Q: What surface does the antibody cover on this target, a Roadblock/LAMTOR2 domain-containing protein from the TACK group?

Target sequence: MSLRSDLEAILKDLMSAAGGDLLGCGLVRVDGLPVVSIFSAGIDERRAAAMGATALGTATRLCGELDRGAPRRLMIEGERGNVVIMSVGGELLLIALSSENPNLGLLFMELERAAKRVEEVMGKRRGGK

Starting Fv, heavy chain (HC) and light chain (LC): VH: EVQLVQSGPELKKPGASVKVSCKASGYNFILYRMNWVRQAPGQGLEWMGWIFGLFGKLTYADDFKGRFVFSLDTSVSTAYLQISSLKAEDTAVYYCERGQDGSNWGQGTLVTVSS VL: DIQVTQSPSSLSASVGDRVTITCITSTDIIDGLNWYQQKPGKVPKLLISGASSLQPGVPSRFSGSGSGTDFTLTISSLQPEDVATYYCLQDLESPYTFGQGTKVEIK

Predicted starting complex, target first:
């Protein structure tokens, strides 16, 4: 299986596990370049990736300035749903687009599980080779 | 447009230190990582690492952990490479490079280390 | 660390020839491979990003292909101004890794 296929499978499982609360998700490098994603046709993957990385980086600086440590996640509540962004290891981030009223506890749990699976896939290929 | 202007050539003796500067203009300095790349005379390109102001993070390739230090002064949009305890094998051209959304390179800074 | 093996190390070809340069990575990097051109005495210039995306202003005779571990830069019809050393760079994950370079000359 290719690395792209493995990561895409993780994102598909995340979409399933969220029970309809997710409209899309993507794995992005911290420099804003997309790796893999599942977004609707109306979403520009490259722009979403770039803006999502900038948002998390800004949140990281803000938390540092306010002595809050590293952010666990960033959530932006929009009028038509939420944008949730979290770090995956040191060099990736996960972006999720939710419906307006998601089950937040389930959503955050599933995002964390997906992030761990991504870390395992990335780590296994380094360790196995 | 985007410009990266590096400090001029340096001639140093072994054991000395050098600090190369890379002044950026034409973009929001902290939103892009800055890479450092070395090219010894007649040799290929060698990635040294990056520094990323937005996240407050940096990384070094293994061969550059130790005597090589990256830093930023965001007030003047300038990245720095400091090399301590210079050795003859540090003789090279050092480039700064802004990746993502194209690629912009500084003009290079020749550091020559000789007795 | 991801190893990148670039081949050939040098080549000599005639104007108009099709030139092919290959990079092979030690692990799957999806499309995290870039191609740079460095003319003698000049700074490197990005030709292709993300394995196949041609940069603005780069002649269409340059193309990139591949994914996973095997990547190719092709010059469909070599021109005199293409005399340079070409490098690939993997940037999926740190530490980033350049290939050793391919020096292209005209016969």
């Amino acid at each position: 299986m290719s690395l792209r296929s493995d990561l895409e499978a993780i994102l598909k499982d995340l979409m399933s596990a969220a029970g309809g609360d997710l409209l899309g998700c993507g794995l992005v490098r911290v420099d804003g370049l997309p790796v893999v994603s599942i977004f609707s046709a109306g979403i520009d993957e490259r722009r979403a990736a770039a803006m999502g990385a900038t948002a998390l980086g800004t949140a990281t600086r803000l938390c540092g300035e306010l002595d809050r440590g590293a952010p666990r996640r960033l959530m932006i509540e929009g009028e038509r749903g939420n944008v949730v962004i979290m770090s995956v290891g040191g060099e990736l981030l996960l972006i999720a687009l939710s419906s307006e009223n998601p089950n937040l506890g389930l959503l955050f749990m599933e995002l964390e599980r997906a992030a761990k699976r991504v870390e395992e896939v990335m780590g296994k290929r380094r360790g196995g080779k | 447009e985007v410009q990266l202007v590096q400090s001029g050539p340096e001639l140093k003796k072994p054991g000395a230190s050098v600090k190369v500067s890379c002044k950026a203009s034409g973009y929001n300095f902290i939103l892009y990582r800055m890479n450092w790349v070395r090219q010894a005379p007649g040799q290929g390109l060698e990635w040294m690492g990056w520094i990323f102001g937005l996240f407050g993070k940096l990384t070094y390739a293994d061969d550059f952990k130790g005597r090589f230090v990256f830093s930023l002064d965001t007030s003047v949009s300038t990245a720095y490479l400091q090399i301590s305890s210079l050795k003859a094998e540090d003789t090279a051209v050092y480039y700064c490079e802004r990746g993502q959304d194209g690629s912009n390179w500084g003009q290079g800074t020749l550091v020559t280390v000789s007795s | 660390d991801i190893q990148v093996t670039q081949s050939p190390s040098s080549l000599s070809a005639s104007v108009g020839d099709r030139v092919t340069i290959t990079c092979i990575t030690s692990t799957d990097i999806i499309d995290g491979l870039n191609w740079y051109q460095q003319k003698p005495g000049k700074v490197p210039k990005l030709l292709i990003s993300g394995a196949s995306s041609l940069q603005p202003g780069v002649p269409s005779r340059f193309s990139g292909s591949g994914s996973g571990t095997d990547f190719t830069l092709t010059i469909s019809s070599l021109q005199p101004e293409d005399v340079a050393t070409y490098y690939c760079l993997q940037d999926l994950e740190s530490p980033y890794t350049f290939g050793q370079g391919t020096k292209v000359e005209i016969k």

A: The HC covers the target's V30 and D31 loop and the helix carrying G57 and R61. The LC reaches target L3, R4, R29, E91, R125 and R126. Numbering runs sequentially along each chain. All structures and effects here are computed, and none is confirmed by experiment.

Q: The starting design is the template, meaning the best so far. What does LC L92->V / S94->D do?

A: Predicted binding is much weaker, with no reliable pose. In CDR-L3, L92 only grazes the target, while S94 hydrogen-bonds to target E91. Aspartate may repel that glutamate, though the two mutations cannot be separated.

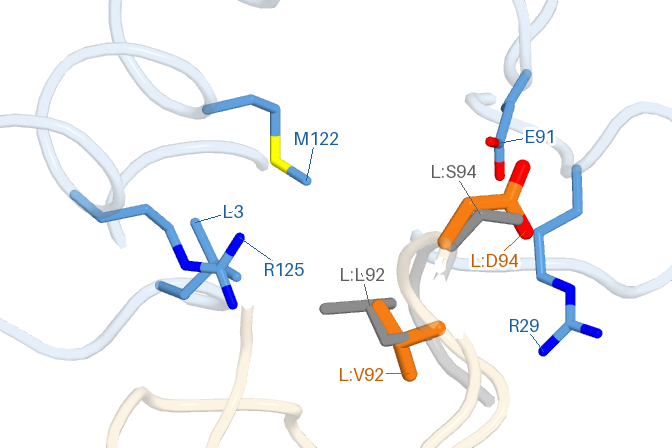
LC L92->V / S94->D overlaid on the template pose near target R29, E91 and M122, with old side chains gray, new ones orange and target residues blue. Throughout, dashed lines are the polar contacts of just the one model drawn; the description keeps to bonds found in a majority of the models.

Q: And HC G53->S / LC I30->Y?

A: The model finds this far less likely to bind and cannot place it confidently. In the template, the G53 backbone in CDR-H2 hydrogen-bonds to target R61, and I30 in CDR-L1 rests against target L3 and R4. Either larger residue could crowd its site.

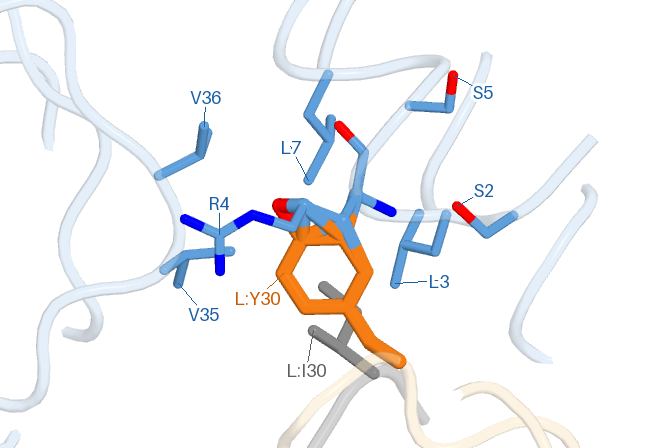
LC I30->Y beside target L3, R4, L7 and V35.

Q: What about LC D28->S / I30->L?

A: That is computed to be strongly unfavorable, again without a dependable pose. D28 normally lies against target L3 and hydrogen-bonds to its backbone and to target R125. Serine may hold the start of that helix poorly, or leucine's different branching may spoil the neighboring fit.

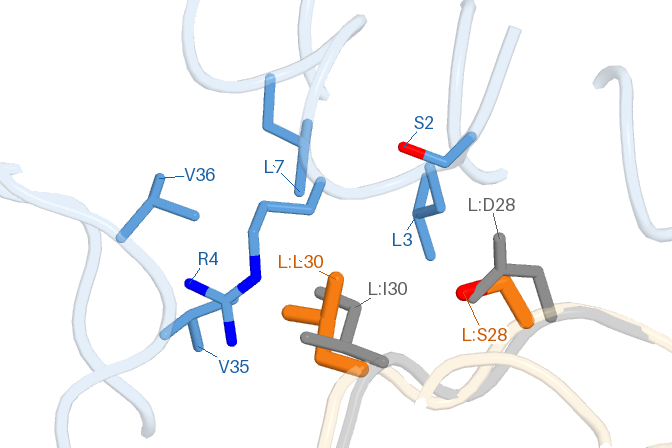
LC D28->S / I30->L overlaid on the template pose near target L3 and R4.

Q: How does HC G56->L / LC D91->S fare?

A: Predicted binding is stronger, and this becomes the template. Leucine in CDR-H2 meets target R61, where glycine had no stable contact. In CDR-L3, serine gives up the salt bridge to target R29 but keeps the backbone hydrogen bond, and HC L54 leaves target T54. Packing against arginine may outweigh those losses, but neither mutation is tested alone.

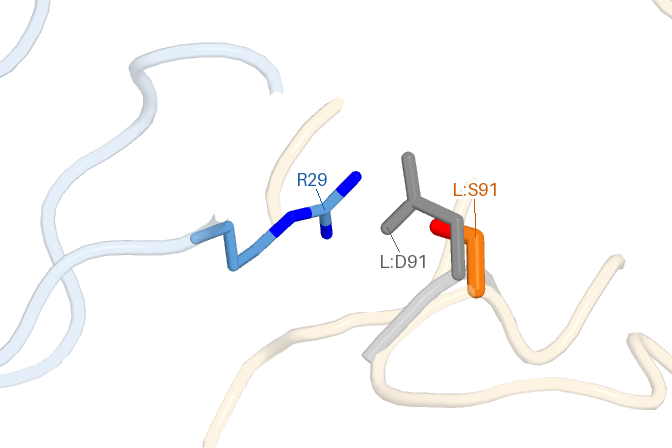
LC D91->S beside target R29.

Q: What follows from HC G53->R / LC S94->F?

A: It is expected to reduce affinity sharply. Arginine forms a salt bridge with target E65 but puts positive charge beside target R61, whose backbone partner G53 was. Phenylalanine touches target E91 without serine's hydrogen bonds. HC F52 also leaves target V30 and D31, so the new bridge seems a poor exchange.

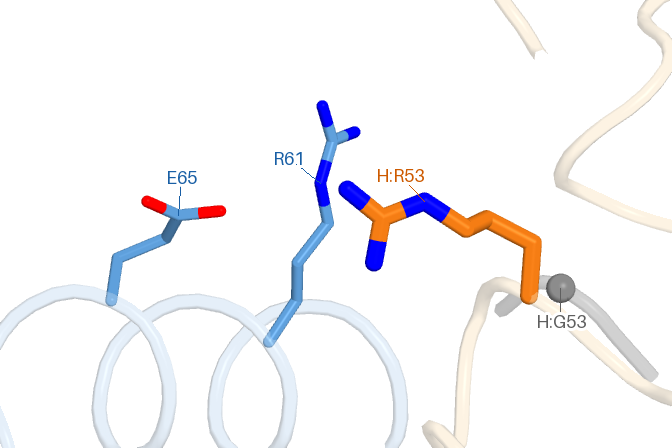
HC G53->R with target R61 and E65.

Q: And LC D28->F / I29->L?

A: This pair is far less likely to bind, by the model, and its pose is uncertain. I29 only brushes target R125, so suspicion falls on losing D28's polar side chain near target L3, though a reshaped CDR-L1 is also possible.

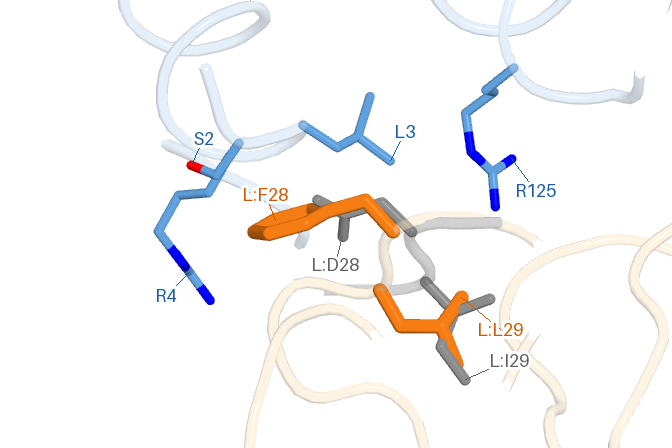
LC D28->F / I29->L overlaid on the template pose near target L3 and R125.

Q: What does HC R33->I do?

A: It is computed to be favorable and is carried forward. In CDR-H1, arginine forms a salt bridge with target D31 but also sits near the positive target R29. Isoleucine keeps the packing on target D31 without the charge, and LC T27 regains a hydrogen bond to target R125. Relieving the repulsion plausibly matters more than keeping the bridge.

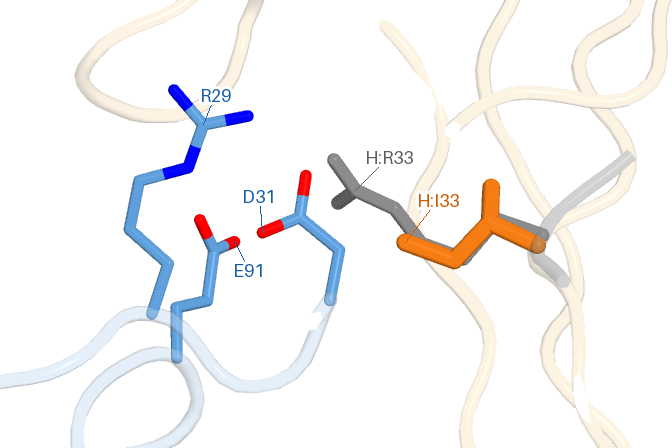
HC R33->I among target R29, D31 and E91.

Q: How about LC D31->N / L92->W?

A: Predicted binding is weaker. Neutral asparagine loses the salt bridge to target R4. Tryptophan settles against target L3, V35 and M122, but LC T27 and D28 lose their hydrogen bonds to target R125. The added bulk may come at the expense of CDR-L1's polar contacts.

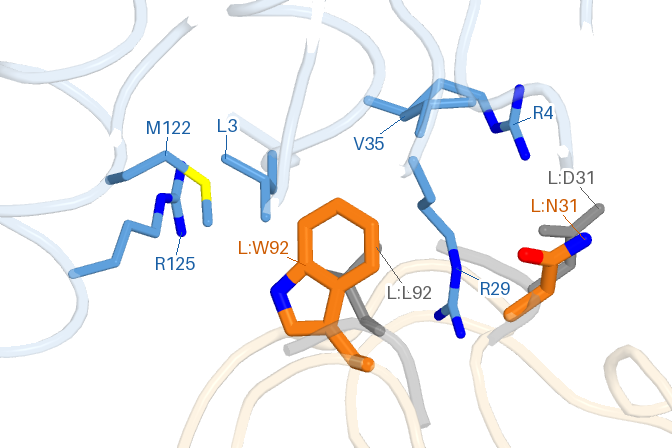
LC D31->N / L92->W near target L3, R4, V35, M122 and R125.

Q: And HC L54->M / LC D31->E?

A: That is expected to reduce affinity. Methionine keeps leucine's contact with target G57 and adds target T54, while glutamate preserves the bridge to target R4. HC F55 slips off target A53, but the contacts offer no clear explanation.

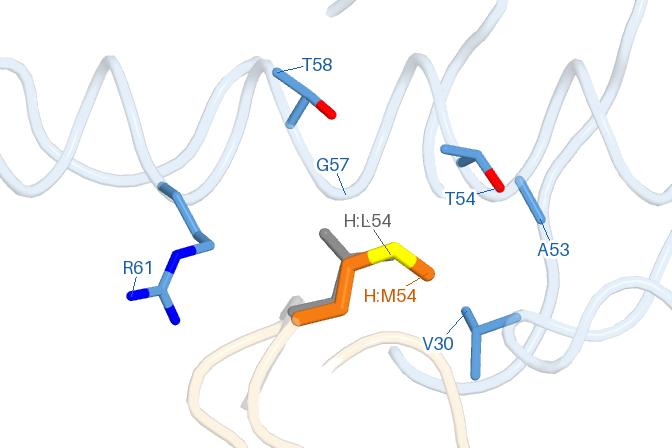
HC L54->M near target A53, T54 and G57.

Q: What happens with HC G53->L / F55->L?

A: The result is computed to be highly unfavorable. F55 spans target V30, A53, L56 and G57, whereas leucine reaches only V30. Position 53 loses its hydrogen bond to target R61, and HC I30 and L56 leave that arginine too. Lost aromatic coverage and a displaced loop could both contribute.

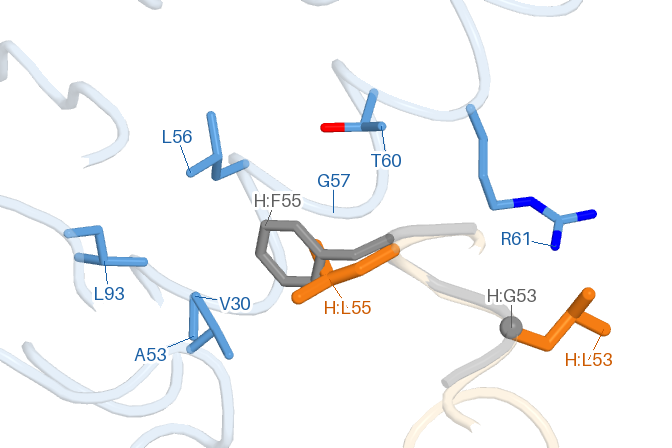
HC G53->L / F55->L near target V30, A53, L56, G57 and R61.

Q: What about HC G53->D / LC I29->W?

A: Predicted binding is much weaker. Aspartate keeps the backbone hydrogen bond and adds a salt bridge to target R61, but HC I30 leaves that residue. Tryptophan finds no lasting contact, and LC D31 loses target R4. Either mutation may distort its loop enough to cancel the attraction.

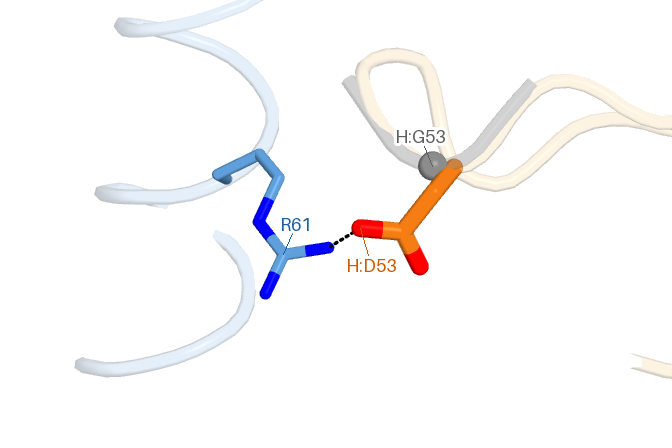
HC G53->D beside target R61.

Q: And LC D28->I / I30->P?

A: Binding is far less likely, by the model, and no trustworthy pose emerges. Isoleucine's side chain cannot hydrogen-bond to the target L3 backbone, and proline may bend CDR-L1 where I30 meets target L3 and R4.

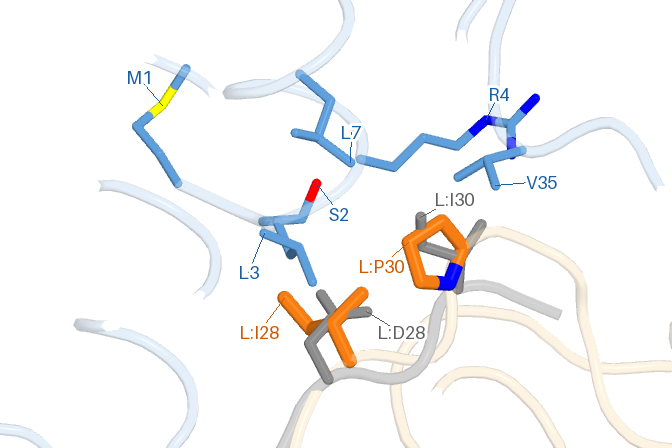
LC D28->I / I30->P overlaid on the template pose near target L3 and R4.

Q: How does HC L54->R / LC I30->D fare?

A: It is expected to reduce affinity greatly. Arginine adds hydrogen bonds to target T54 and the V30 backbone, but HC I33 leaves target D31. The new aspartate bridges to target R4 while LC D31 loses its own bridge, and I30's contact with target L3 disappears. This suggests hydrophobic packing is lost merely to relocate a charge pair.

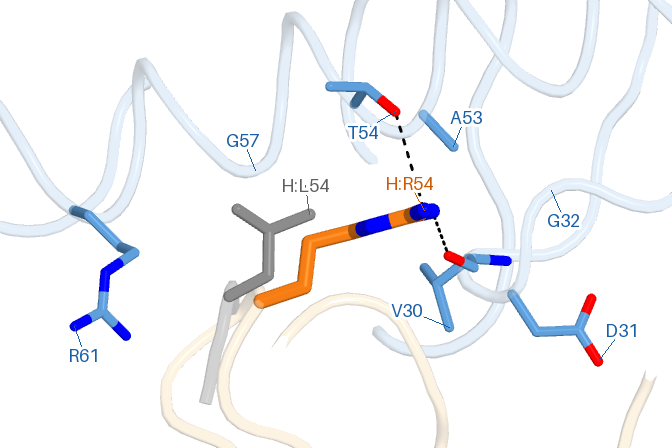
HC L54->R near target V30, A53, T54 and G57.

Q: What does HC L54->N / LC G32->F do?

A: Predicted binding is stronger, making this the new template. Asparagine stays against target G57 and hydrogen-bonds to target R61 and the A53 backbone, although HC G53 loses its bond to R61. In CDR-L1, phenylalanine covers target R29 and V35, where glycine had no stable contact. HC L31 also gains target T54. Both mutations plausibly help, but their shares are unknown.

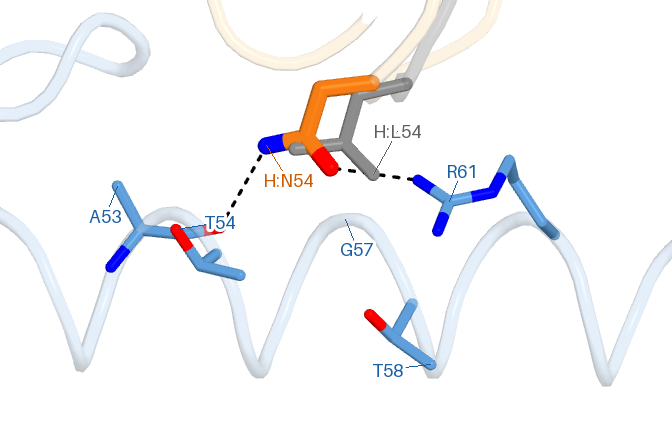
HC L54->N near target A53, G57 and R61.

Q: Which design is best overall?

A: That last template, carrying HC R33->I / L54->N / G56->L and LC G32->F / D91->S. Its modelled interface is confident, and predicted binding is much stronger than at the start.

Final sequence: VH: EVQLVQSGPELKKPGASVKVSCKASGYNFILYIMNWVRQAPGQGLEWMGWIFGNFLKLTYADDFKGRFVFSLDTSVSTAYLQISSLKAEDTAVYYCERGQDGSNWGQGTLVTVSS VL: DIQVTQSPSSLSASVGDRVTITCITSTDIIDFLNWYQQKPGKVPKLLISGASSLQPGVPSRFSGSGSGTDFTLTISSLQPEDVATYYCLQSLESPYTFGQGTKVEIK

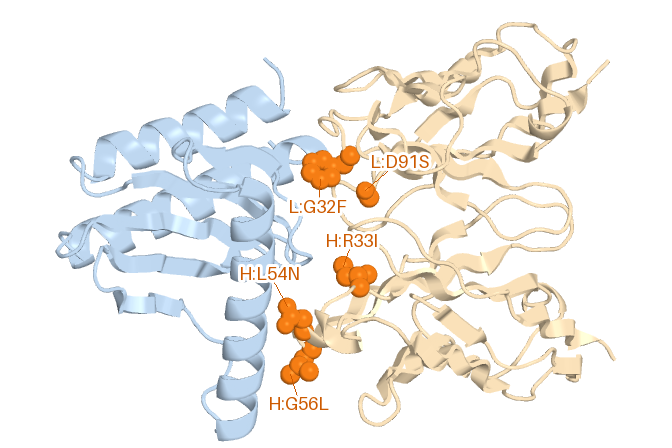
The final complex, with the target pale blue, the binder pale orange and side chains that differ from the start as orange spheres.

Q: What does this target want from a binder?

A: On the HC, the predictions favor aromatic F52 and F55 over the target's V30 region, with Q100 hydrogen-bonding to the target D31 backbone. They favor an uncharged, hydrophobic residue at HC 33, near target R29. Around target R61, they prefer a small amide at HC 54 and leucine at HC 56.

On the LC, they favor D28 and I30 against target L3, D31 paired with target R4, and an aromatic at 32 over target R29 and V35. E93 supplies negative charge for target R125 and R126, and S94 a hydroxyl for target E91, while position 91 can do without its charge.

They discourage replacing HC G53 or LC D28, I30, D31 and S94, although all those mutations come in pairs, so individual blame is uncertain. They also discourage placing positive charge beside the target's arginines, or adding salt bridges that cost existing packing.